# Fitting an antibody to a mixed hydrophobic and polar strand surface

A protein surface where hydrophobic side chains lie among glutamines, charged residues and exposed backbone poses a chemical problem: a binder must cover the greasy parts without stranding polar groups away from water. Here that surface belonged to a secretion system C-terminal sorting domain-containing protein from Hymenobacter, and the binder was an antibody Fv. All structures and binding effects below were computed, not measured, and may be mistaken.

Target sequence: MLDRETGGQFVLGQNHPNPYWGETTVPFTLTNGGDVRLDLFDLAGRKVAGINRKGMRAGEHTIALNLSGLGLAAGQYVYQLQVTNSYGVYRQSKTMTAG

Starting antibody: VH: QVQLVQSGAEVKKPGSSVKVSCKASGYTFRDYGLHWVRQAPGQGLEWMGVIFLPLFLRDYNQRFKGRVTITADESTSTAYMELSSLRSEDTAVYYCARQAKDSLSFDYWGQGTLVTVSS VL: DIVMTQTPLSLSVTPGQPASISCRSSRSLLQSDGNSLLHWYLQKPGQSPQLLIYKASNRYIGVPDRFSGSGSGTDFTLKISRVEAEDVGVYYCSQGLNIRATFGQGTKLEIK

This is the structural model for those sequences.
């Protein structure tokens, strides 16, 4: 299931494990190389964490999230991948559950 | 005043699709999530999905995954829910509802759209 | 999915008497700030649902003070101190912990 807002520039995978306890991994595939930002939000839309990776190559990638040190309450969160490349800026979000 | 105004009632044949609109006014459309909830005759409320515009998030009830598509047009402040491959059990009133920022409750609801699926 | 269970499913009340509706969730709705993401809605005959109580105990704007919500975690109660004719309808609890909302089965309130 592709979000039309990706422009065909990436495929965002579901985090695993989900639900998670402390750590989880977000898989994604880049069609073209670019800069990547992975942001985590609560359900009110407030940002609670973010990771930047510059100059990533096309292909399959993962980002590990270690959330135990952030003191996040159990419940649902939204993670958003933003990809910036020569074609533009593209983003898609999915939900994850903290156990 | 916040309002959610939905499109009119529809009668559909099995196997067809329906697209229900929900036009929002009285608030900044892109700042809120908008959910779809249906109610079959004499039954309770069943959540179908959400478009959460602030975070570019779409999510669906697994029972409808593959048959429900939720979209929005920010220029007209209108959300849409399309349900495909209609069956008689899809006969229901379909509501759109706004998610409140602070409480995460559904603070405003559309008037409902009756979709009748019959041969 | 978070399962919401309401009791009773039907309630017949003499005008002026109190009413009480229970809601139980399959998992705790308690957040770290002390709020429980449990909401109550009323659907009057022929109308859309309307928000009554949010975050377990907060009355939505315009809701009469004869309505009160209580409870935390998994067990919640909606009380009407004195039922009036306009309170007829179906009451639903719902959780807001997960964006994929779930609802109780509903409690139909009728006047005797």
């Amino acid at each position: 299931m592709l979000d039309r807002e990706t422009g065909g520039q990436f495929v965002l995978g579901q985090n695993h494990p989900n639900p998670y306890w402390g750590e989880t991994t977000v898989p994604f595939t880049l069609t073209n190389g670019g800069d990547v930002r992975l942001d985590l939000f609560d359900l009110a839309g407030r940002k609670v964490a973010g990771i930047n990776r510059k100059g990533m190559r096309a292909g399959e990638h993962t980002i590990a999230l270690n959330l135990s040190g952030l003191g996040l309450a159990a419940g649902q969160y939204v993670y958003q991948l933003q990809v910036t490349n020569s074609y533009g800026v593209y983003r898609q979000s999915k939900t994850m559950t903290a156990g | 005043q916040v309002q959610l105004v939905q499109s009119g009632a529809e009668v559909k044949k099995p196997g067809s699709s329906v697209k229900v609109s929900c036009k929002a006014s009285g608030y900044t459309f892109r700042d809120y999530g908008l959910h779809w909830v249906r109610q079959a005759p004499g039954q309770g409320l069943e959540w179908m999905g959400v478009i959460f515009l602030p975070l570019f998030l779409r999510d669906y009830n697994q029972r409808f995954k593959g048959r429900v598509t939720i979209t929005a047009d920010e220029s007209t402040s209108t959300a849409y829910m399309e349900l495909s491959s209609l069956r008689s059990e899809d006969t229901a009133v379909y509501y759109c509802a706004r998610q409140a920022k602070d409480s995460l409750s559904f603070d405003y609801w559309g008037q409902g759209t009756l979709v009748t699926v019959s041969s | 999915d978070i399962v919401m269970t309401q009791t009773p499913l039907s309630l017949s009340v003499t005008p002026g008497q109190p009413a009480s509706i229970s809601c139980r969730s399959s998992r705790s709705l308690l957040q770290s700030d002390g709020n429980s993401l449990l909401h109550w809605y009323l659907q009057k005959p022929g109308q859309s649902p309307q928000l009554l109580i949010y975050k377990a105990s907060n009355r939505y704007i315009g809701v009469p003070d004869r309505f009160s919500g209580s409870g935390s975690g998994t067990d919640f109660t909606l009380k009407i101190s004195r039922v009036e004719a306009e309170d007829v309808g179906v009451y639903y609890c719902s959780q807001g912990l997960n964006i994929r909302a779930t609802f109780g089965q509903g409690t139909k309130l009728e006047i005797k």

Antibody residues carry H: or L: for the heavy or light chain and are numbered sequentially along each; target residues have no prefix.

At the start, CDR-H2 lay against the target's strands. H:L55 packed on F41 and V78, H:F56 on E5 and R91, and H:L57 on V78 and S93 through T95, while H:R58 formed a salt bridge with D3. H:L104 and L:I99 met the loop residue L43, and CDR-L3 hydrogen-bonded to Q76. Each round mutated the best design so far and was compared with it.

## Round 1: H:L55M

H:L55M left predicted binding about the same. Methionine kept leucine's packing on F41 and V78 and the backbone hydrogen bonds to Q80 and S93, and also reached G45. One flexible hydrophobic side chain apparently substituted for another, and leucine stayed.

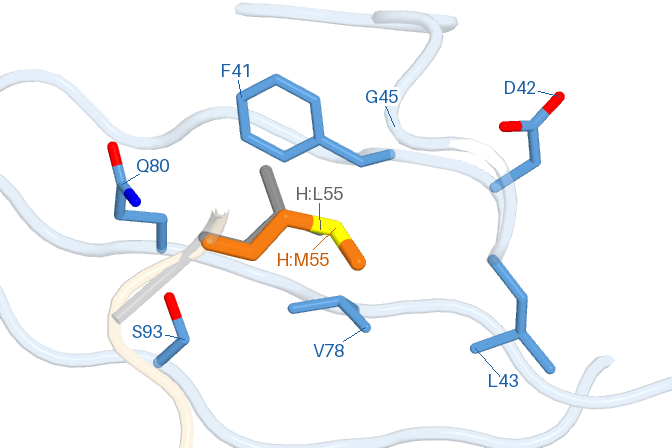
H:L55M near F41, G45 and V78, with the old side chain gray, the new one orange and target residues blue. Dashes in these pictures mark polar contacts in a single prediction; the description keeps to bonds found in a majority of the models.

## Round 2: H:L55I

H:L55I was predicted to boost binding and was kept. Isoleucine made the same contacts as methionine, so the gain may have come from its neighbors: H:F52 now packed on A44 and G45, and H:F56 gained a backbone hydrogen bond to S93. The branched side chain perhaps seated the loop differently.

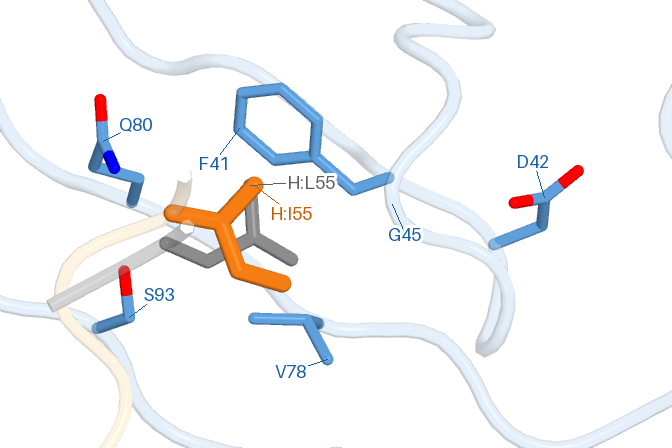
H:L55I beside F41, G45 and V78.

## Round 3: H:F52W/L:R27Q

The predicted effect of H:F52W/L:R27Q was positive, and both mutations were carried forward. Tryptophan's broader ring covered L43 as well as A44 and G45, although H:I55 lost G45. L:Q27 gave up the arginine's hydrogen bond to the A98 backbone. Wider coverage of the hydrophobic loop is a plausible cause, but neither mutation was tested alone.

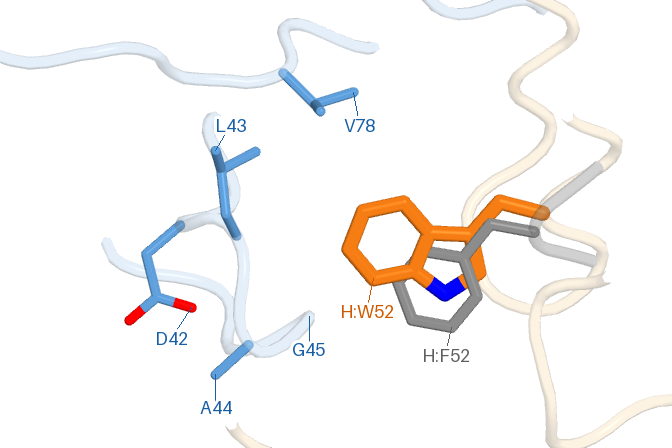
H:F52W beside L43, A44 and G45.

## Round 4: H:L57T

With H:L57T, the antibody was predicted to bind far worse, and no reliable complex emerged. Leucine had lain across V78, S93, K94 and T95. Threonine, shorter and more polar, probably could not cover that stretch, so leucine remained.

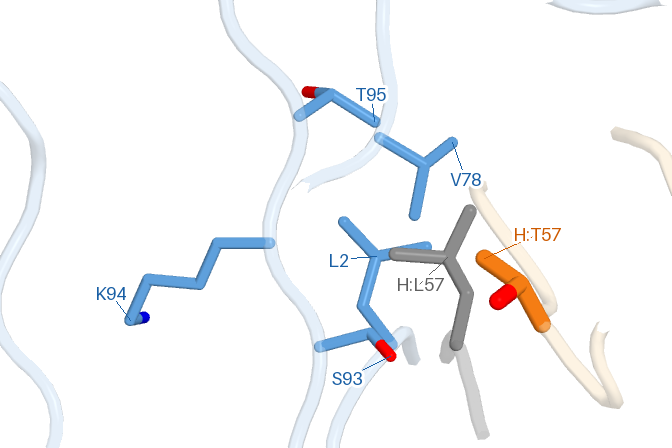
H:L57T with V78, S93, K94 and T95.

## Round 5: H:F56V/L:I99Q

H:F56V/L:I99Q was predicted to diminish binding sharply and was dropped. H:F56 had packed on R91 and paired its backbone with S93, while the L:I99 backbone had bonded to Q76. The variant's placement was too uncertain to show whether the lost ring or the polar glutamine mattered more.

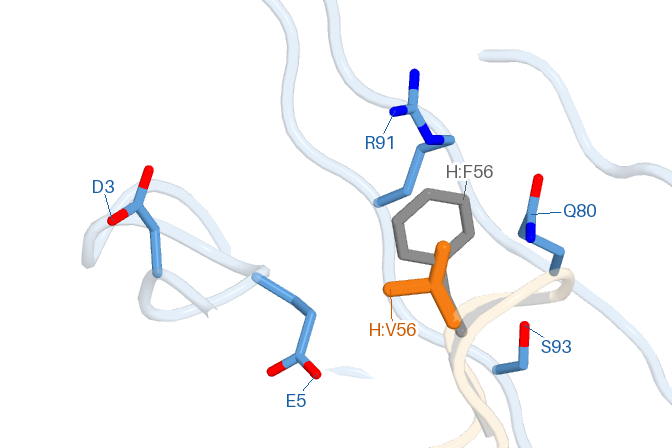
H:F56V near Q80, R91 and S93.

## Round 6: H:F56L/H:L104N

For H:F56L/H:L104N, the predicted effect was strongly negative, with no dependable binding geometry. Leucine lacked the flat face that had rested on R91, and asparagine put an amide where H:L104 had packed on L43. Either could have been costly, and both were discarded.

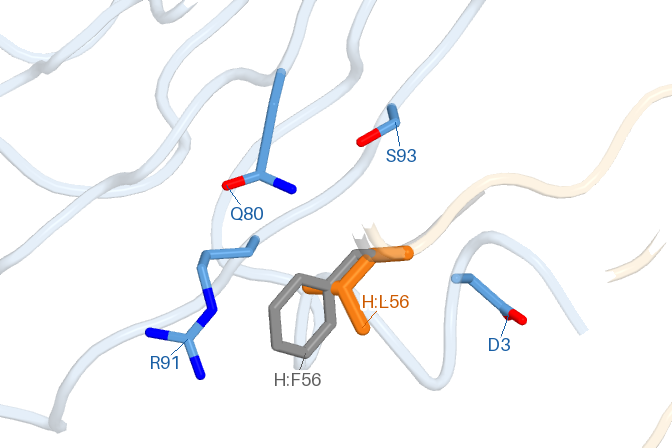
H:F56L alongside R91 and S93.

## Round 7: H:R30Y/H:W52F

H:R30Y/H:W52F was predicted to bind worse and was set aside. H:30 had no stable target contact with either side chain. The smaller ring at H:52 lost L43, H:F56 lost its backbone pairing with S93, and H:L57 left K94 and T95. New packing by H:I55 and L:I99 apparently did not compensate. This supported tryptophan at H:52, though an indirect effect of H:R30Y remained possible.

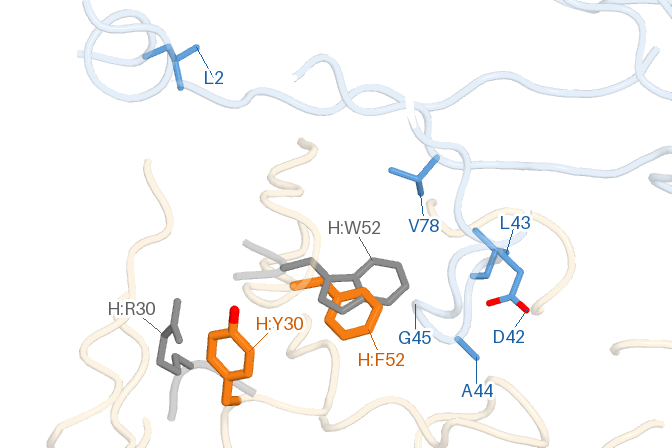
H:W52F and H:R30Y, with L43, A44 and G45.

## Round 8: H:F56Y

On its own, H:F56Y was predicted to diminish binding, so phenylalanine stayed. Tyrosine preserved the existing contacts and added a hydrogen bond to R91, while L:N98 bonded to Q76. These contacts did not explain the decline, although a new hydrogen bond need not repay the cost of displacing water.

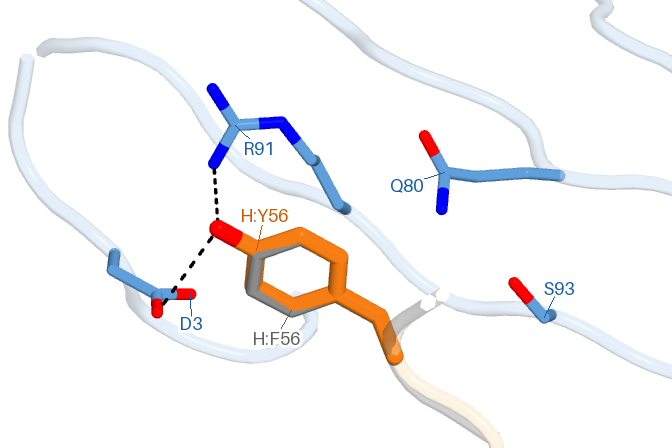
H:F56Y next to R91 and S93.

## Round 9: H:P54K/H:I55L/H:F56Y

H:P54K/H:I55L/H:F56Y was predicted to bind better and became the best design so far. H:K54 only grazed Q80, H:L55 added G45 to its packing on F41 and V78, and H:Y56 hydrogen-bonded to R91, as L:N98 did to Q76.

Tyrosine alone had been unfavorable, and leucine had earlier trailed isoleucine, so context evidently mattered. Replacing the rigid proline may have let the loop accommodate them, but no variant isolated that mutation.

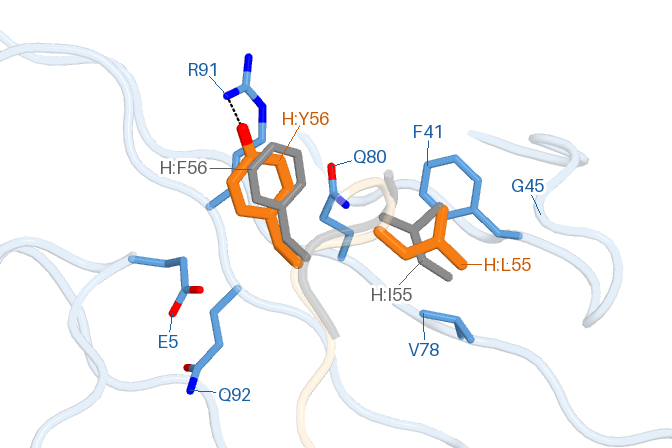
H:I55L and H:F56Y among F41, G45, V78 and R91.

## Round 10: H:L57N/H:D59Y/H:K101F

The predicted effect of H:L57N/H:D59Y/H:K101F was strongly negative, and the variant, which could not be placed reliably, was abandoned. H:D59 had only brushed T95, and H:K101 had skimmed L43 and A44, whereas H:L57 had packed along S93 through T95. Losing that leucine was the likeliest cause, given round 4, though the two new rings may have contributed.

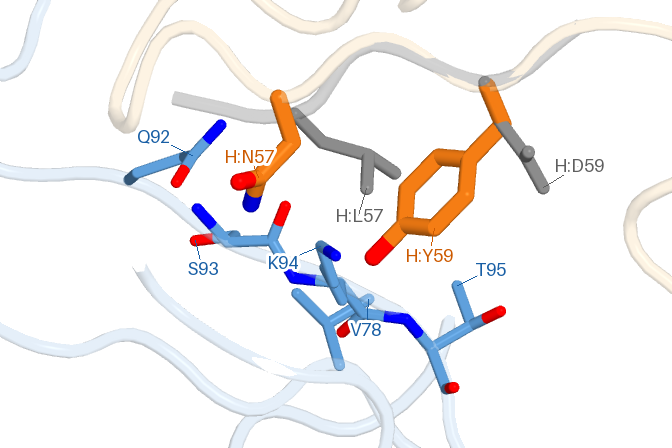
H:L57N and H:D59Y laid onto the earlier design's pose, near S93, K94 and T95.

## Round 11: H:W52T/H:Y56Q/L:I99N

H:W52T/H:Y56Q/L:I99N was predicted to bind far worse and was not kept. It removed the rings covering the L43 loop and R91 and put a polar side chain beside Q76. Without a trustworthy model of the complex, the damage could not be divided among the three.

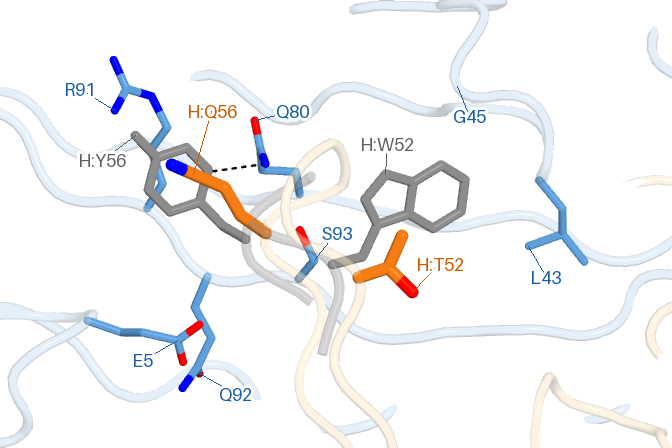
H:Y56Q and H:W52T, with L43, G45, R91 and S93.

## Round 12: L:I99L

L:I99L was predicted to boost binding and was adopted. Leucine kept the backbone hydrogen bond to Q76 and packed on L43, which isoleucine was no longer doing in the best design so far. L:N98 traded its hydrogen bond to Q76 for packing. Moving the side-chain branch outward probably improved the fit against L43.

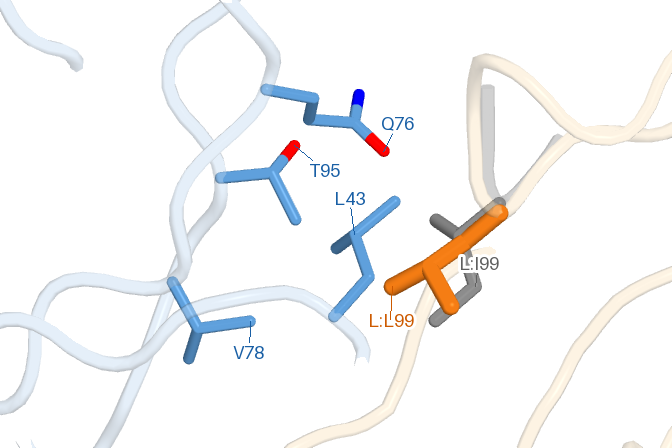
L:I99L near L43 and Q76.

## Round 13: H:Y56G

A large negative effect was predicted for H:Y56G, so tyrosine was retained. Glycine still paired with the S93 backbone but lost all contact with R91. H:W52 also lost L43, H:L55 lost V78 and H:L57 lost T95, although H:Q99 gained a hydrogen bond to the L43 backbone. The ring seemed to steady the whole loop.

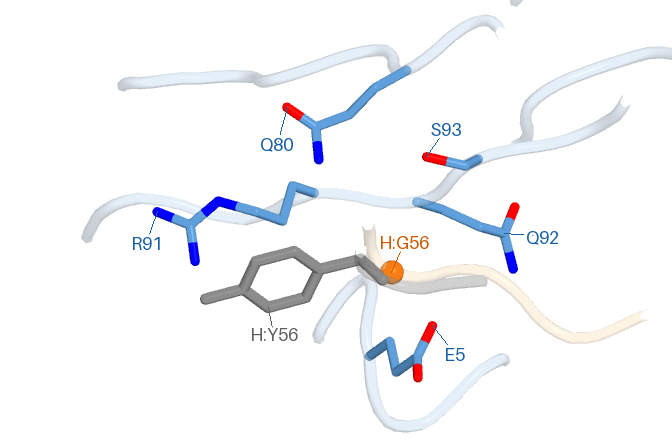
H:Y56G beside R91 and S93.

## Round 14: H:L55N

H:L55N was predicted to diminish binding greatly and was discarded. The backbone hydrogen bonds to Q80 and S93 survived, but packing on F41, G45 and V78 vanished and the antibody shifted. Asparagine is close to leucine in size, which suggested that this patch needed hydrophobic character.

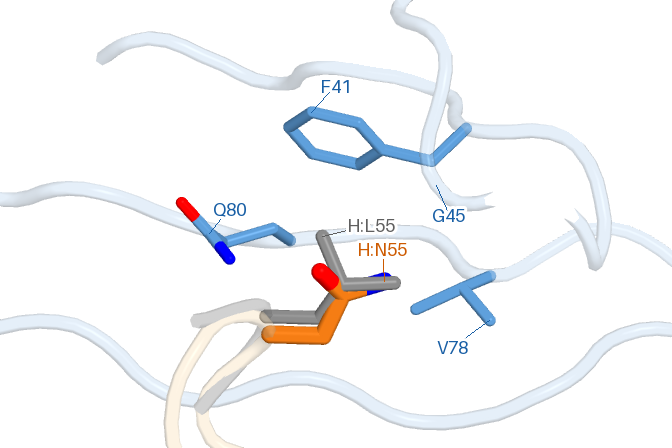
H:L55N facing F41, G45 and V78.

## Round 15: H:Y56H/H:L104T

The predicted effect of H:Y56H/H:L104T was roughly neutral, and the best design so far stood. Histidine lost the hydrogen bond to R91 but kept the packing and the S93 pairing. Threonine still packed on L43, and H:Q99 bonded to that residue's backbone. Unless the mutations offset each other, a flat ring at H:56 seemed more important than tyrosine's hydroxyl.

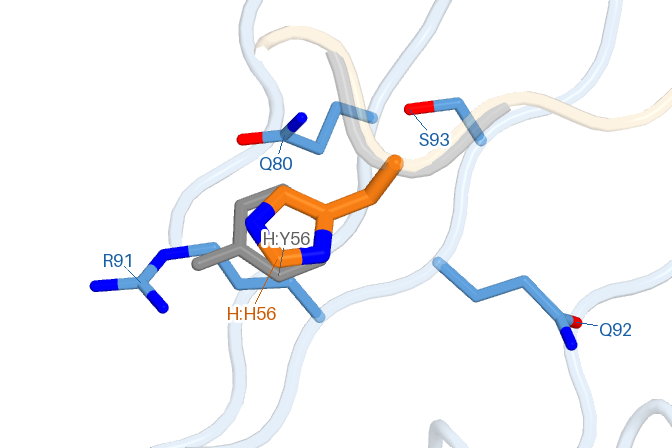
H:Y56H near R91 and S93.

## Round 16: H:Y56Q/H:L57F/H:D59V

H:Y56Q/H:L57F/H:D59V was predicted to bind much worse and was dropped. Glutamine held both contacts with R91 but lost the S93 pairing, phenylalanine packed on V78 instead of S93 through T95, and H:V59 made no lasting contact. The antibody moved, with H:W52 leaving L43 and H:L55 leaving V78 and S93. Holding R91 was apparently insufficient once the loop slipped along the strands.

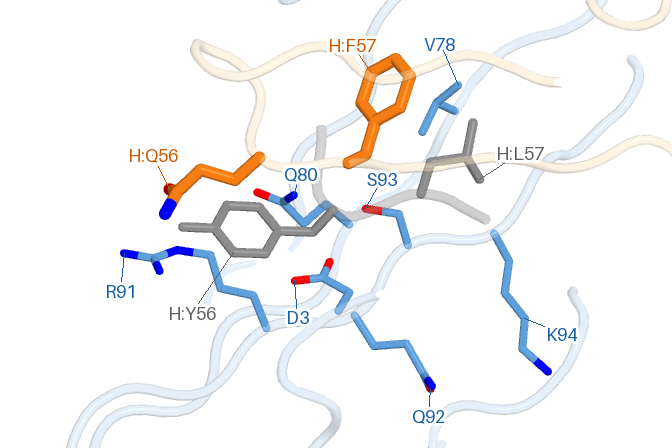
H:Y56Q and H:L57F among V78, R91, S93 and K94.

## Round 17: H:Y56V/L:S32Q/L:L99G

H:Y56V/L:S32Q/L:L99G was predicted to diminish binding severely and was not retained. Valine packed on E5 and R91 but lost the hydrogen bond to R91. L:G99 lost the L43 packing and its bond to Q76, and L:Q32 made only glancing contacts. The antibody shifted, gaining CDR-L3 contacts with Q76 and T97 while H:W52 left A44 and G45. Shrinking two interface side chains probably loosened the fit.

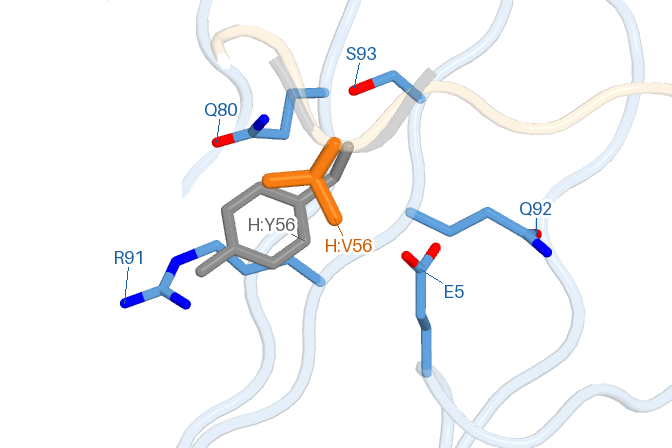
H:Y56V with E5, R91 and S93.

## What the predictions favor at this site

The best design overall came from round 12. It carried H:F52W/H:P54K/H:F56Y/L:R27Q/L:I99L, with H:55 back at leucine, and was predicted to bind far better than the start, through a confidently modelled interface.

Final antibody: VH: QVQLVQSGAEVKKPGSSVKVSCKASGYTFRDYGLHWVRQAPGQGLEWMGVIWLKLYLRDYNQRFKGRVTITADESTSTAYMELSSLRSEDTAVYYCARQAKDSLSFDYWGQGTLVTVSS VL: DIVMTQTPLSLSVTPGQPASISCRSSQSLLQSDGNSLLHWYLQKPGQSPQLLIYKASNRYIGVPDRFSGSGSGTDFTLKISRVEAEDVGVYYCSQGLNLRATFGQGTKLEIK

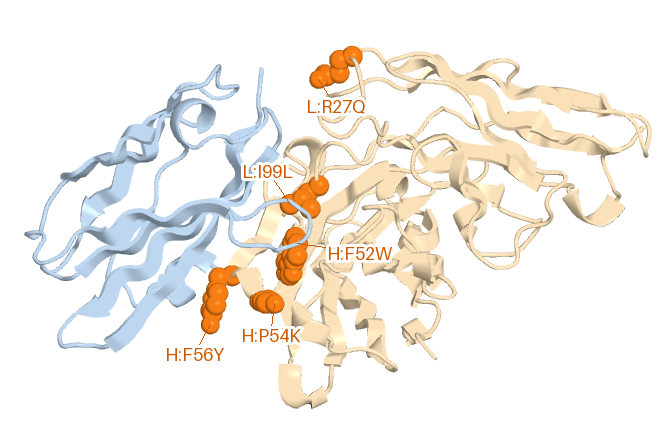
The final complex, with the target pale blue, the antibody pale orange and side chains that differ from the start as orange spheres.

The predictions favor an interface centered on CDR-H2. H:55 needs a hydrophobic side chain over F41 and V78, with the choice of leucine or isoleucine depending on context. H:56 prefers an aromatic ring against R91, with its backbone paired to S93, and H:57 favors leucine along S93 through T95. Beside them, H:R58 packed on L2 and formed a salt bridge with E5 in the final model, though it was never varied.

The L43 to G45 loop favors broad nonpolar cover, supplied by tryptophan at H:52, leucine at L:99 and the apparently more tolerant H:104, while the CDR-L3 backbone holds Q76.

The predictions argue against small polar residues at H:55 or H:57 and against removing the ring at H:56. Extra hydrogen bonds alone were no dependable route to better predicted binding, whereas the favored designs kept hydrophobic packing and backbone bonding together.